# Mutating a minibinder against ribosomal protein uL13

The binder covered a surface of helices, loops and a short strand on large ribosomal subunit protein uL13 from Methanococcus maripaludis, where lysines and arginines lay among tyrosines, methionines and valines.

Target sequence: MVVVNAENAVVGRLASYVAKLALSGEEITVVNAEKAIMTGNKEYIFQKYVQLRTRKSISNPKKMGPKYPRRPDDIVRRVIRGMLPYKKPRGVEAFKKIKIEVGVPEGVSIDINLGSAPNTIKYVTVGELSQFLGAKF

Starting minibinder, 74 residues: QSRKEKESIAGKMSFPAQMPDEDGDEELDEMERLARQIEDEEIRRELLRQVDLIREGDPEAYVRILDILEEFLQ

All structures and outcomes described here came from computation, and none was measured in an experiment. Each candidate carried one binder mutation and was compared with the parent sequence, meaning the best design up to that point.

## 1. Leu66 to Phe

Leu66, in binder helix 4, rested against target Arg13. Changing it to Phe decreased predicted affinity, and the candidate could not be placed reliably on the target. The larger, rigid ring may have fitted poorly beside the arginine.

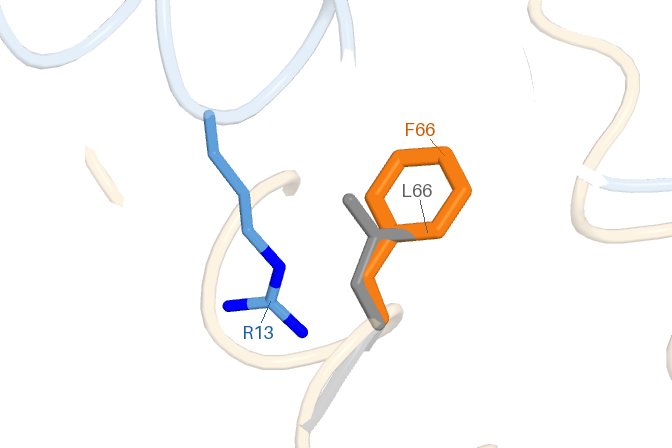
Leu66 to Phe near target Arg13, overlaid on the parent's pose, with the old side chain gray, the new one orange and target residues blue. The close-ups each come from a single predicted structure, whose polar contacts are dashed; only those that persist from model to model count as bonds in the text.

## 2. Lys12 to Phe

In binder helix 1, Phe replaced Lys12, which lay against target Tyr44. The result was a predicted loss. No dependable binding arrangement emerged, so there were no contacts to explain why.

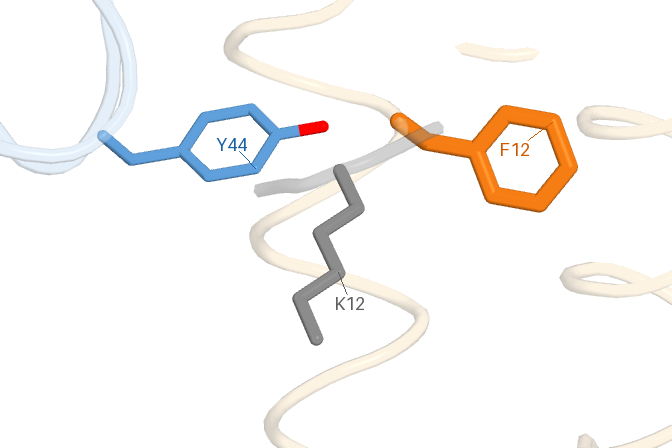
Lys12 to Phe beside target Tyr44, overlaid on the parent's pose.

## 3. Val63 to Tyr

Val63 of binder helix 4 only grazed target Gly12, Arg13 and Ser16. With Tyr there, predicted affinity decreased and the binder's placement became uncertain. There may have been too little room for a large ring.

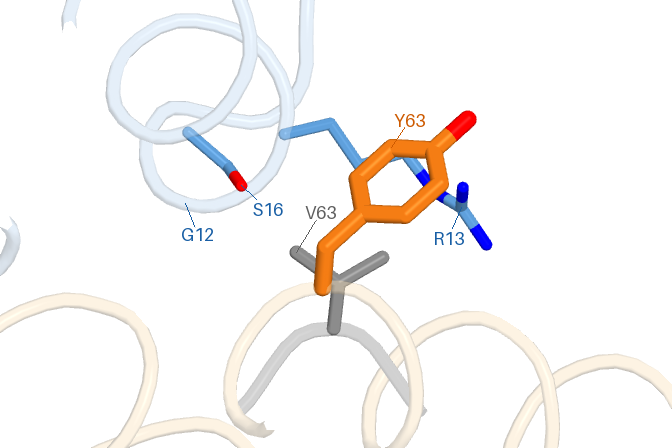
Val63 to Tyr with target Gly12, Arg13 and Ser16.

## 4. Tyr62 to Glu

Tyr62, which leaned on target Met83 from binder helix 4, became Glu. A large predicted loss followed, with no trustworthy model of the complex. A carboxylate is costly to strip of water and was probably a poor partner for the nonpolar methionine.

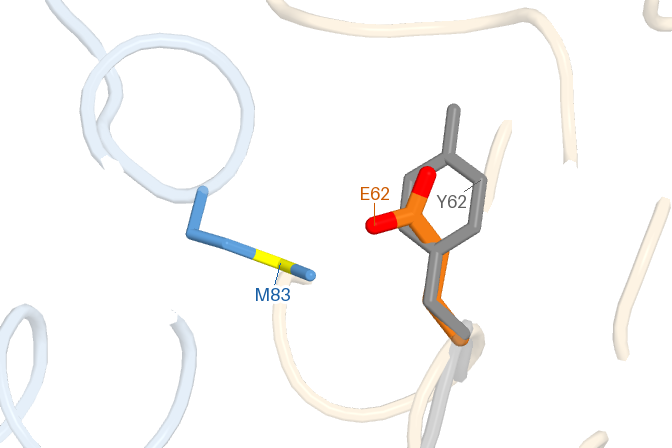
Tyr62 to Glu near target Met83, overlaid on the parent's pose.

## 5. Leu66 to Gln

This candidate put Gln in place of binder Leu66, the neighbor of target Arg13. Predicted affinity decreased sharply, and the binding mode was unresolved. Together with the Phe result, this suggested that the site preferred a moderately sized hydrophobic residue and tolerated polarity even less than bulk.

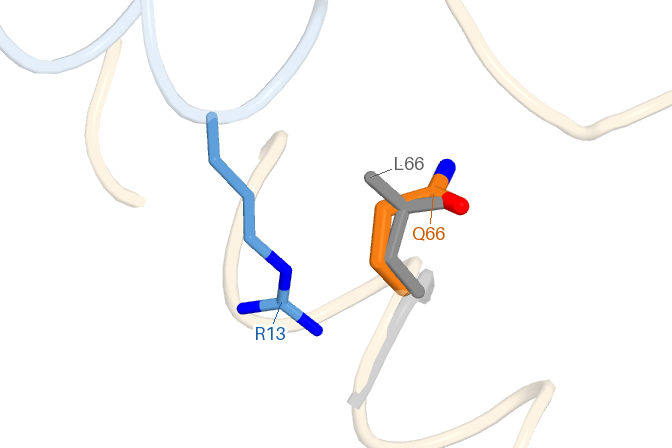
Leu66 to Gln beside target Arg13.

## 6. Tyr62 to Phe

Binder Tyr62, in contact with target Met83, was trimmed to Phe. Predicted affinity was essentially unchanged, and the parent sequence was kept. In a shifted pose, the ring met target Gly12 as well as Met83, while other contacts came and went. Set against the Glu result, this implied that the ring mattered more than its hydroxyl.

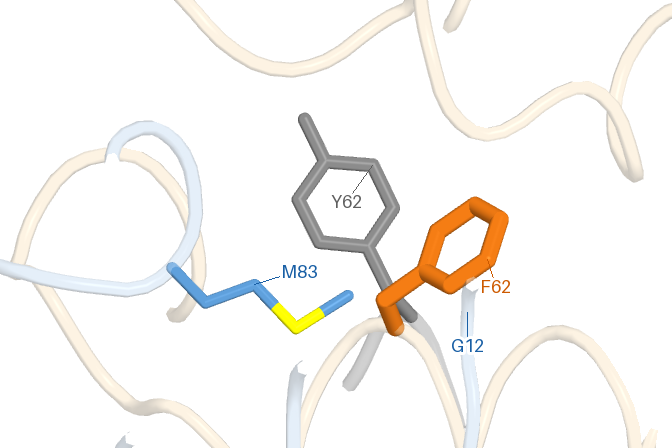
Tyr62 to Phe with target Gly12 and Met83.

## 7. Ala17 to Pro

Ala17 in binder helix 1 brushed target Gly12, Val79 and Met83. Mutating it to Pro brought neither a predicted gain nor a loss, so Ala stayed. Pro made only faint contact with target Val79 and Gly82. The binder shifted, its Gln18 leaving target Met38 for Tyr49, and such exchanges may have cancelled out.

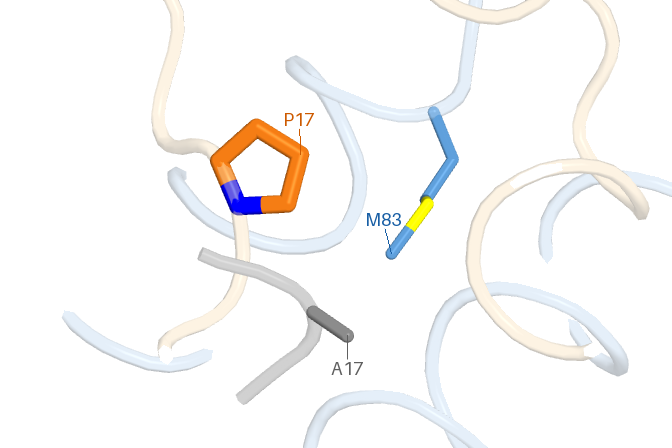
Ala17 to Pro near target Met83, with the parent binder overlaid on the new pose.

## 8. Lys12 to Tyr

Binder Lys12, next to target Tyr44, was changed to Tyr. Predicted affinity held about level, and the mutation was not adopted. The pose moved so that Tyr12 lay against target Lys48 and hydrogen-bonded to it through the binder backbone. An aromatic ring was thus tolerable here, although the contacts did not explain why Tyr fared better than Phe.

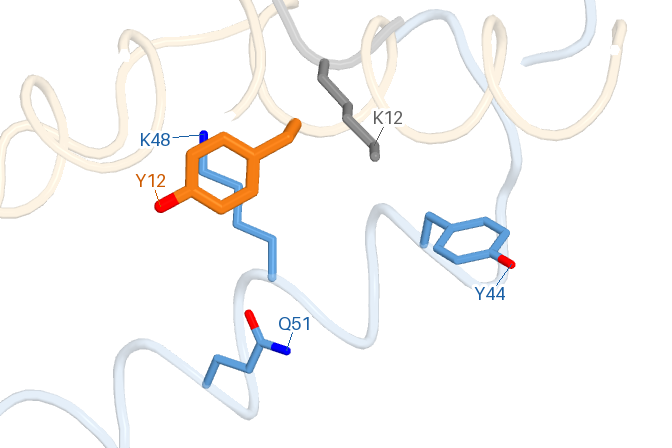
Lys12 to Tyr with target Tyr44, Lys48 and Gln51.

## 9. Glu27 to Ile

Glu27 in binder helix 2 formed a salt bridge with target Lys48. Replacing it with Ile gave a large predicted gain, and this candidate became the parent sequence.

Ile27 settled against target Leu52. Elsewhere, binder Phe15 reached target Met38, and binder Asp23 paired with target Lys67. Exposed salt bridges often contribute little because water competes for both charges, so covering the leucine with a nonpolar side chain was plausibly worth more.

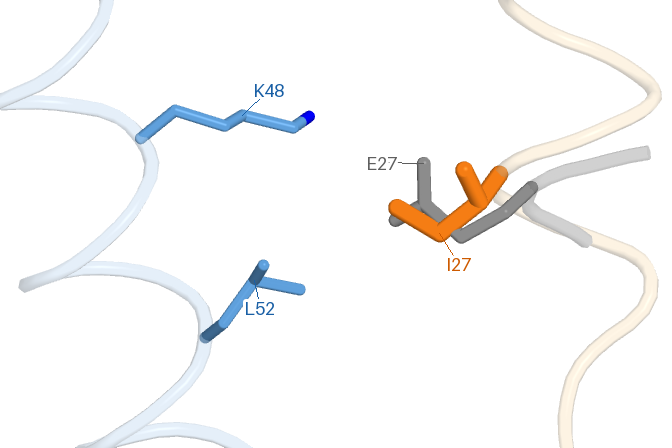
Glu27 to Ile with target Lys48 and Leu52.

## 10. Asp67 to Ala

Ala replaced Asp67 of binder helix 4, a salt-bridge partner of target Arg13. Predicted affinity decreased steeply against the new parent sequence, and no reliable pose was found. Ala could not supply the charge pairing, which suggested that this bridge mattered more than the one given up at binder position 27.

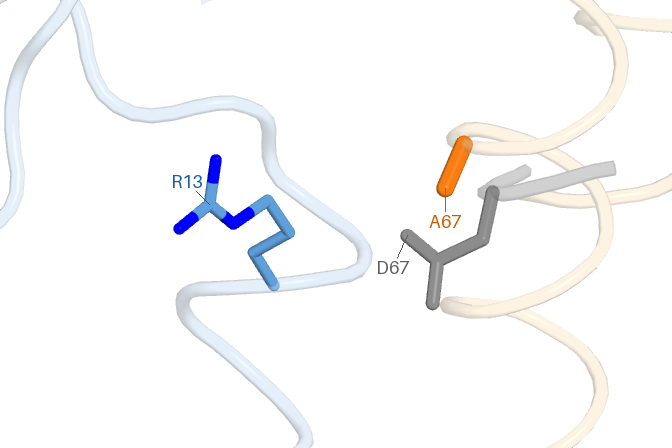
Asp67 to Ala beside target Arg13.

## 11. Gln18 to Glu

Gln18 of binder helix 1 nestled against target Val11, Gly12 and Met38 and hydrogen-bonded to the backbone of Thr39. The change to Glu caused a large predicted loss and left the complex poorly defined. Glu has nearly the same shape, so the likely causes were its charge and the missing hydrogen-bond donor of the amide.

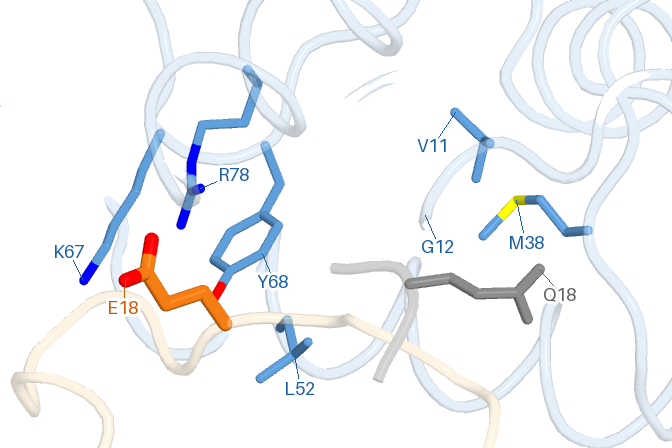
Gln18 to Glu, overlaid on the parent's pose, with target residues including Val11, Gly12 and Met38.

## 12. Glu30 to Ile

Glu30, which hydrogen-bonded to target Tyr44 from binder helix 2, became Ile. The predicted loss was large. Ile30 only skimmed target Tyr44 and Lys48, although binder Glu22 picked up a contact with target Arg78. Unlike the same substitution at position 27, this one apparently surrendered a polar interaction without finding useful packing in return.

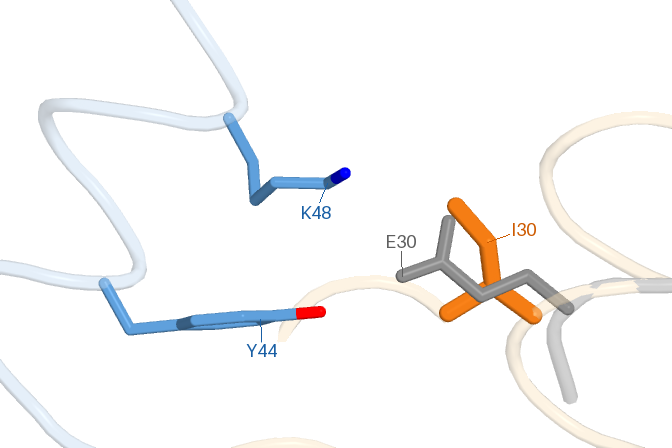
Glu30 to Ile with target Tyr44 and Lys48.

## 13. Phe15 to Leu

Phe15 in binder helix 1 sat among target Met38, Tyr44, Ile45, Lys48, Tyr49 and Leu52. Substituting Leu greatly decreased predicted affinity. Of those partners, Leu kept only Tyr44, Ile45 and Lys48, and binder Met19 and Pro20 also lost contacts. The smaller side chain probably underfilled the site and loosened the adjoining binder loop.

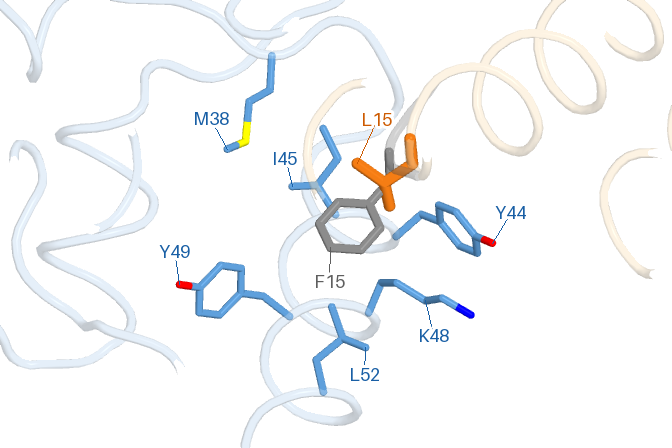
Phe15 to Leu among target Met38, Tyr44, Ile45, Lys48, Tyr49 and Leu52.

## 14. Asp67 to Glu

Binder Asp67, paired with target Arg13, was lengthened to Glu. This produced a large predicted loss. The salt bridge survived, but binder Leu66 lost touch with Arg13, and the backbone of binder Pro20 no longer hydrogen-bonded to target Arg78. Taken with the Ala result, the position seemed to need both the charge and the short reach of Asp.

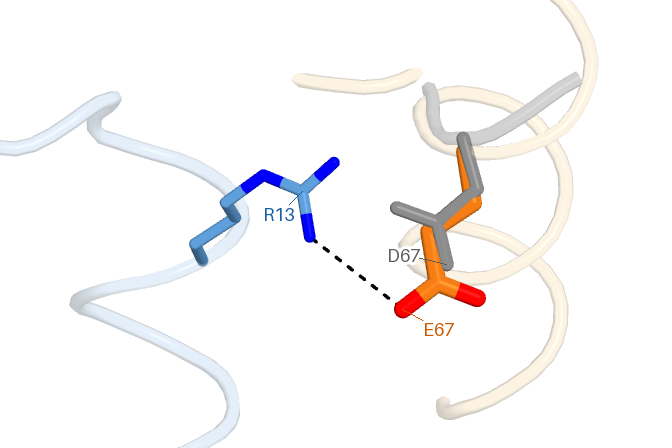
Asp67 to Glu beside target Arg13.

## 15. Phe15 to Trp

Trp was tried in place of binder Phe15, whose ring spanned target Met38 and the helix face from Tyr44 to Leu52. Predicted affinity decreased. Trp retained target Tyr44, Ile45, Lys48 and Leu52 but, like Leu, missed Met38 and Tyr49. Its broad ring may explain why it cost less than Leu, while Phe apparently matched the site's shape better than either.

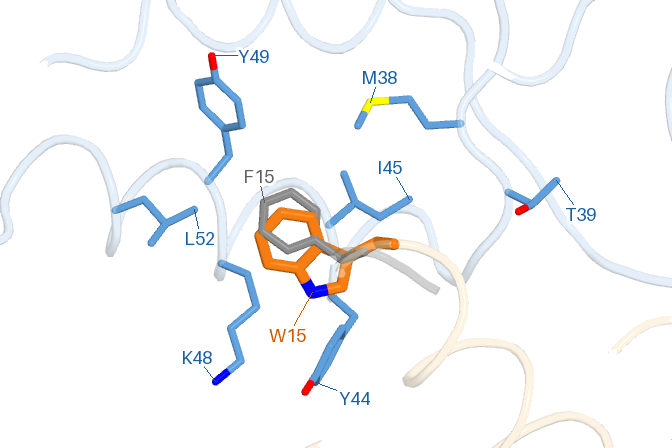
Phe15 to Trp among target Met38, Thr39, Tyr44, Ile45, Lys48, Tyr49 and Leu52.

## 16. Pro59 to Lys

Pro59 of binder helix 4 touched target Met83. Its mutation to Lys increased predicted affinity and was carried forward alongside Ile27.

Lys59 kept the Met83 contact and added a hydrogen bond to the backbone of target Gly82, while binder Leu73 came against target Ile121. Lysine probably suited the site because its hydrocarbon stem could lie on the methionine while its amine reached a backbone carbonyl.

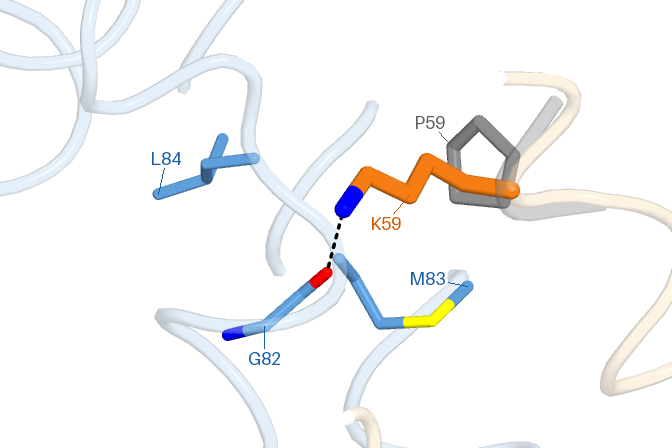
Pro59 to Lys with target Gly82, Met83 and Leu84.

## 17. Pro16 to Leu

Pro16, in binder helix 1, had no consistent contact with the target and was changed to Leu. Predicted affinity increased greatly, making this candidate the parent sequence.

Leu16 lay against target Lys48. Nearby, binder Ser14 and the backbone of Phe15 gained hydrogen bonds to target Thr39, and binder Gln18 gained one to the backbone of target Val11. Some contacts lapsed, including that of binder Phe15 with target Leu52. Proline restricts the backbone, so removing it may have let this segment seat better, though that effect could not be separated from the leucine's own packing.

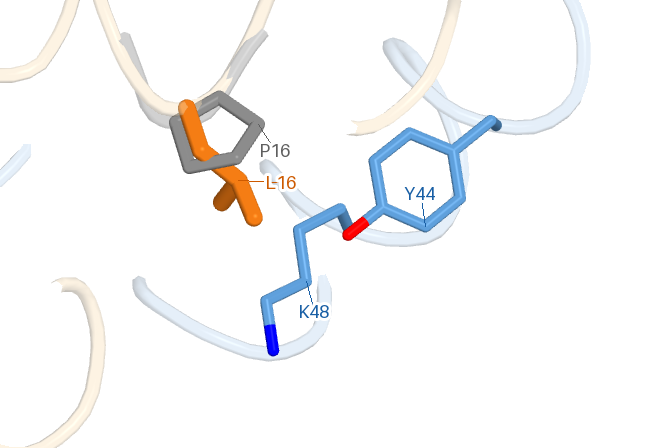
Pro16 to Leu with target Tyr44 and Lys48.

## 18. Gln18 to Lys

Binder Gln18 now hydrogen-bonded to the backbones of target Val11, Gly12 and Thr39 and rested on Met38. Exchanging it for Lys led to a large predicted loss. Lys18 still touched Val11 and Gly12 but made none of those hydrogen bonds, and new salt bridges from the binder loop to target Arg55 and Arg81 did not compensate. Since Glu had also fared badly, the site appeared to favor a neutral amide able to both donate and accept.

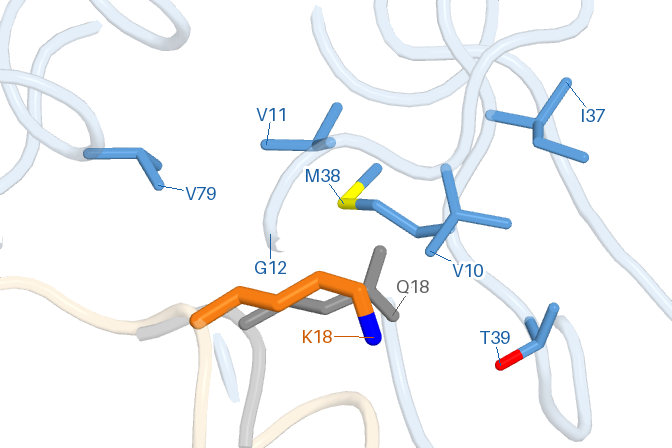
Gln18 to Lys with target residues including Val11, Gly12, Met38 and Thr39.

## 19. Gln74 to His

Gln74, at the binder's C terminus, made glancing contact with target Thr120. His in its place left predicted affinity about the same and was not retained. It touched Thr120 just as lightly, suggesting that neither residue contributed much.

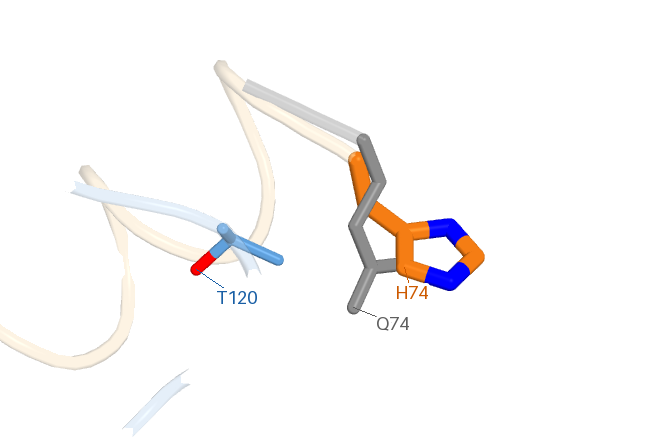
Gln74 to His near target Thr120.

## The resulting design

The best design was candidate 17, which combined Glu27 to Ile, Pro59 to Lys and Pro16 to Leu. It showed a large predicted gain over the starting binder, and its interface was modelled with confidence.

Final sequence: QSRKEKESIAGKMSFLAQMPDEDGDEILDEMERLARQIEDEEIRRELLRQVDLIREGDKEAYVRILDILEEFLQ

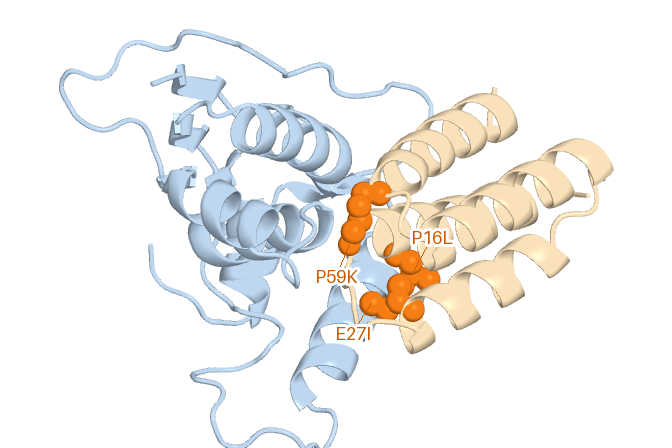
The whole final complex, with the target pale blue, the binder pale orange and the mutated binder side chains Leu16, Ile27 and Lys59 as orange spheres.

## What the predictions favored on this target

In binder helix 1, the predictions favored Phe15 in the largely hydrophobic patch around target Met38, Tyr44 and Tyr49, and the neutral amide of Gln18 against the target backbone at Val11, Gly12 and Thr39. Leu was preferred to Pro at position 16. Binder helix 2 did best with nonpolar Ile27 facing target Leu52 and polar Glu30 facing target Tyr44 and Lys48.

In binder helix 4, the favored partners for target Arg13 were the aliphatic Leu66 and the short acid Asp67. Binder Glu70 also formed a salt bridge there but was never varied. Target Met83 was best served by an aromatic ring at binder position 62, either Tyr or Phe, and by Lys59, which also reached the backbone of target Gly82.

The predictions argued against resizing binder Phe15, putting a charge at position 18 or an acid at 62, adding bulky rings at 63 or 66, making 66 polar, and removing or lengthening the acid at 67. Trading a polar contact for a hydrophobic side chain was favored only where that side chain found a nonpolar partner within reach.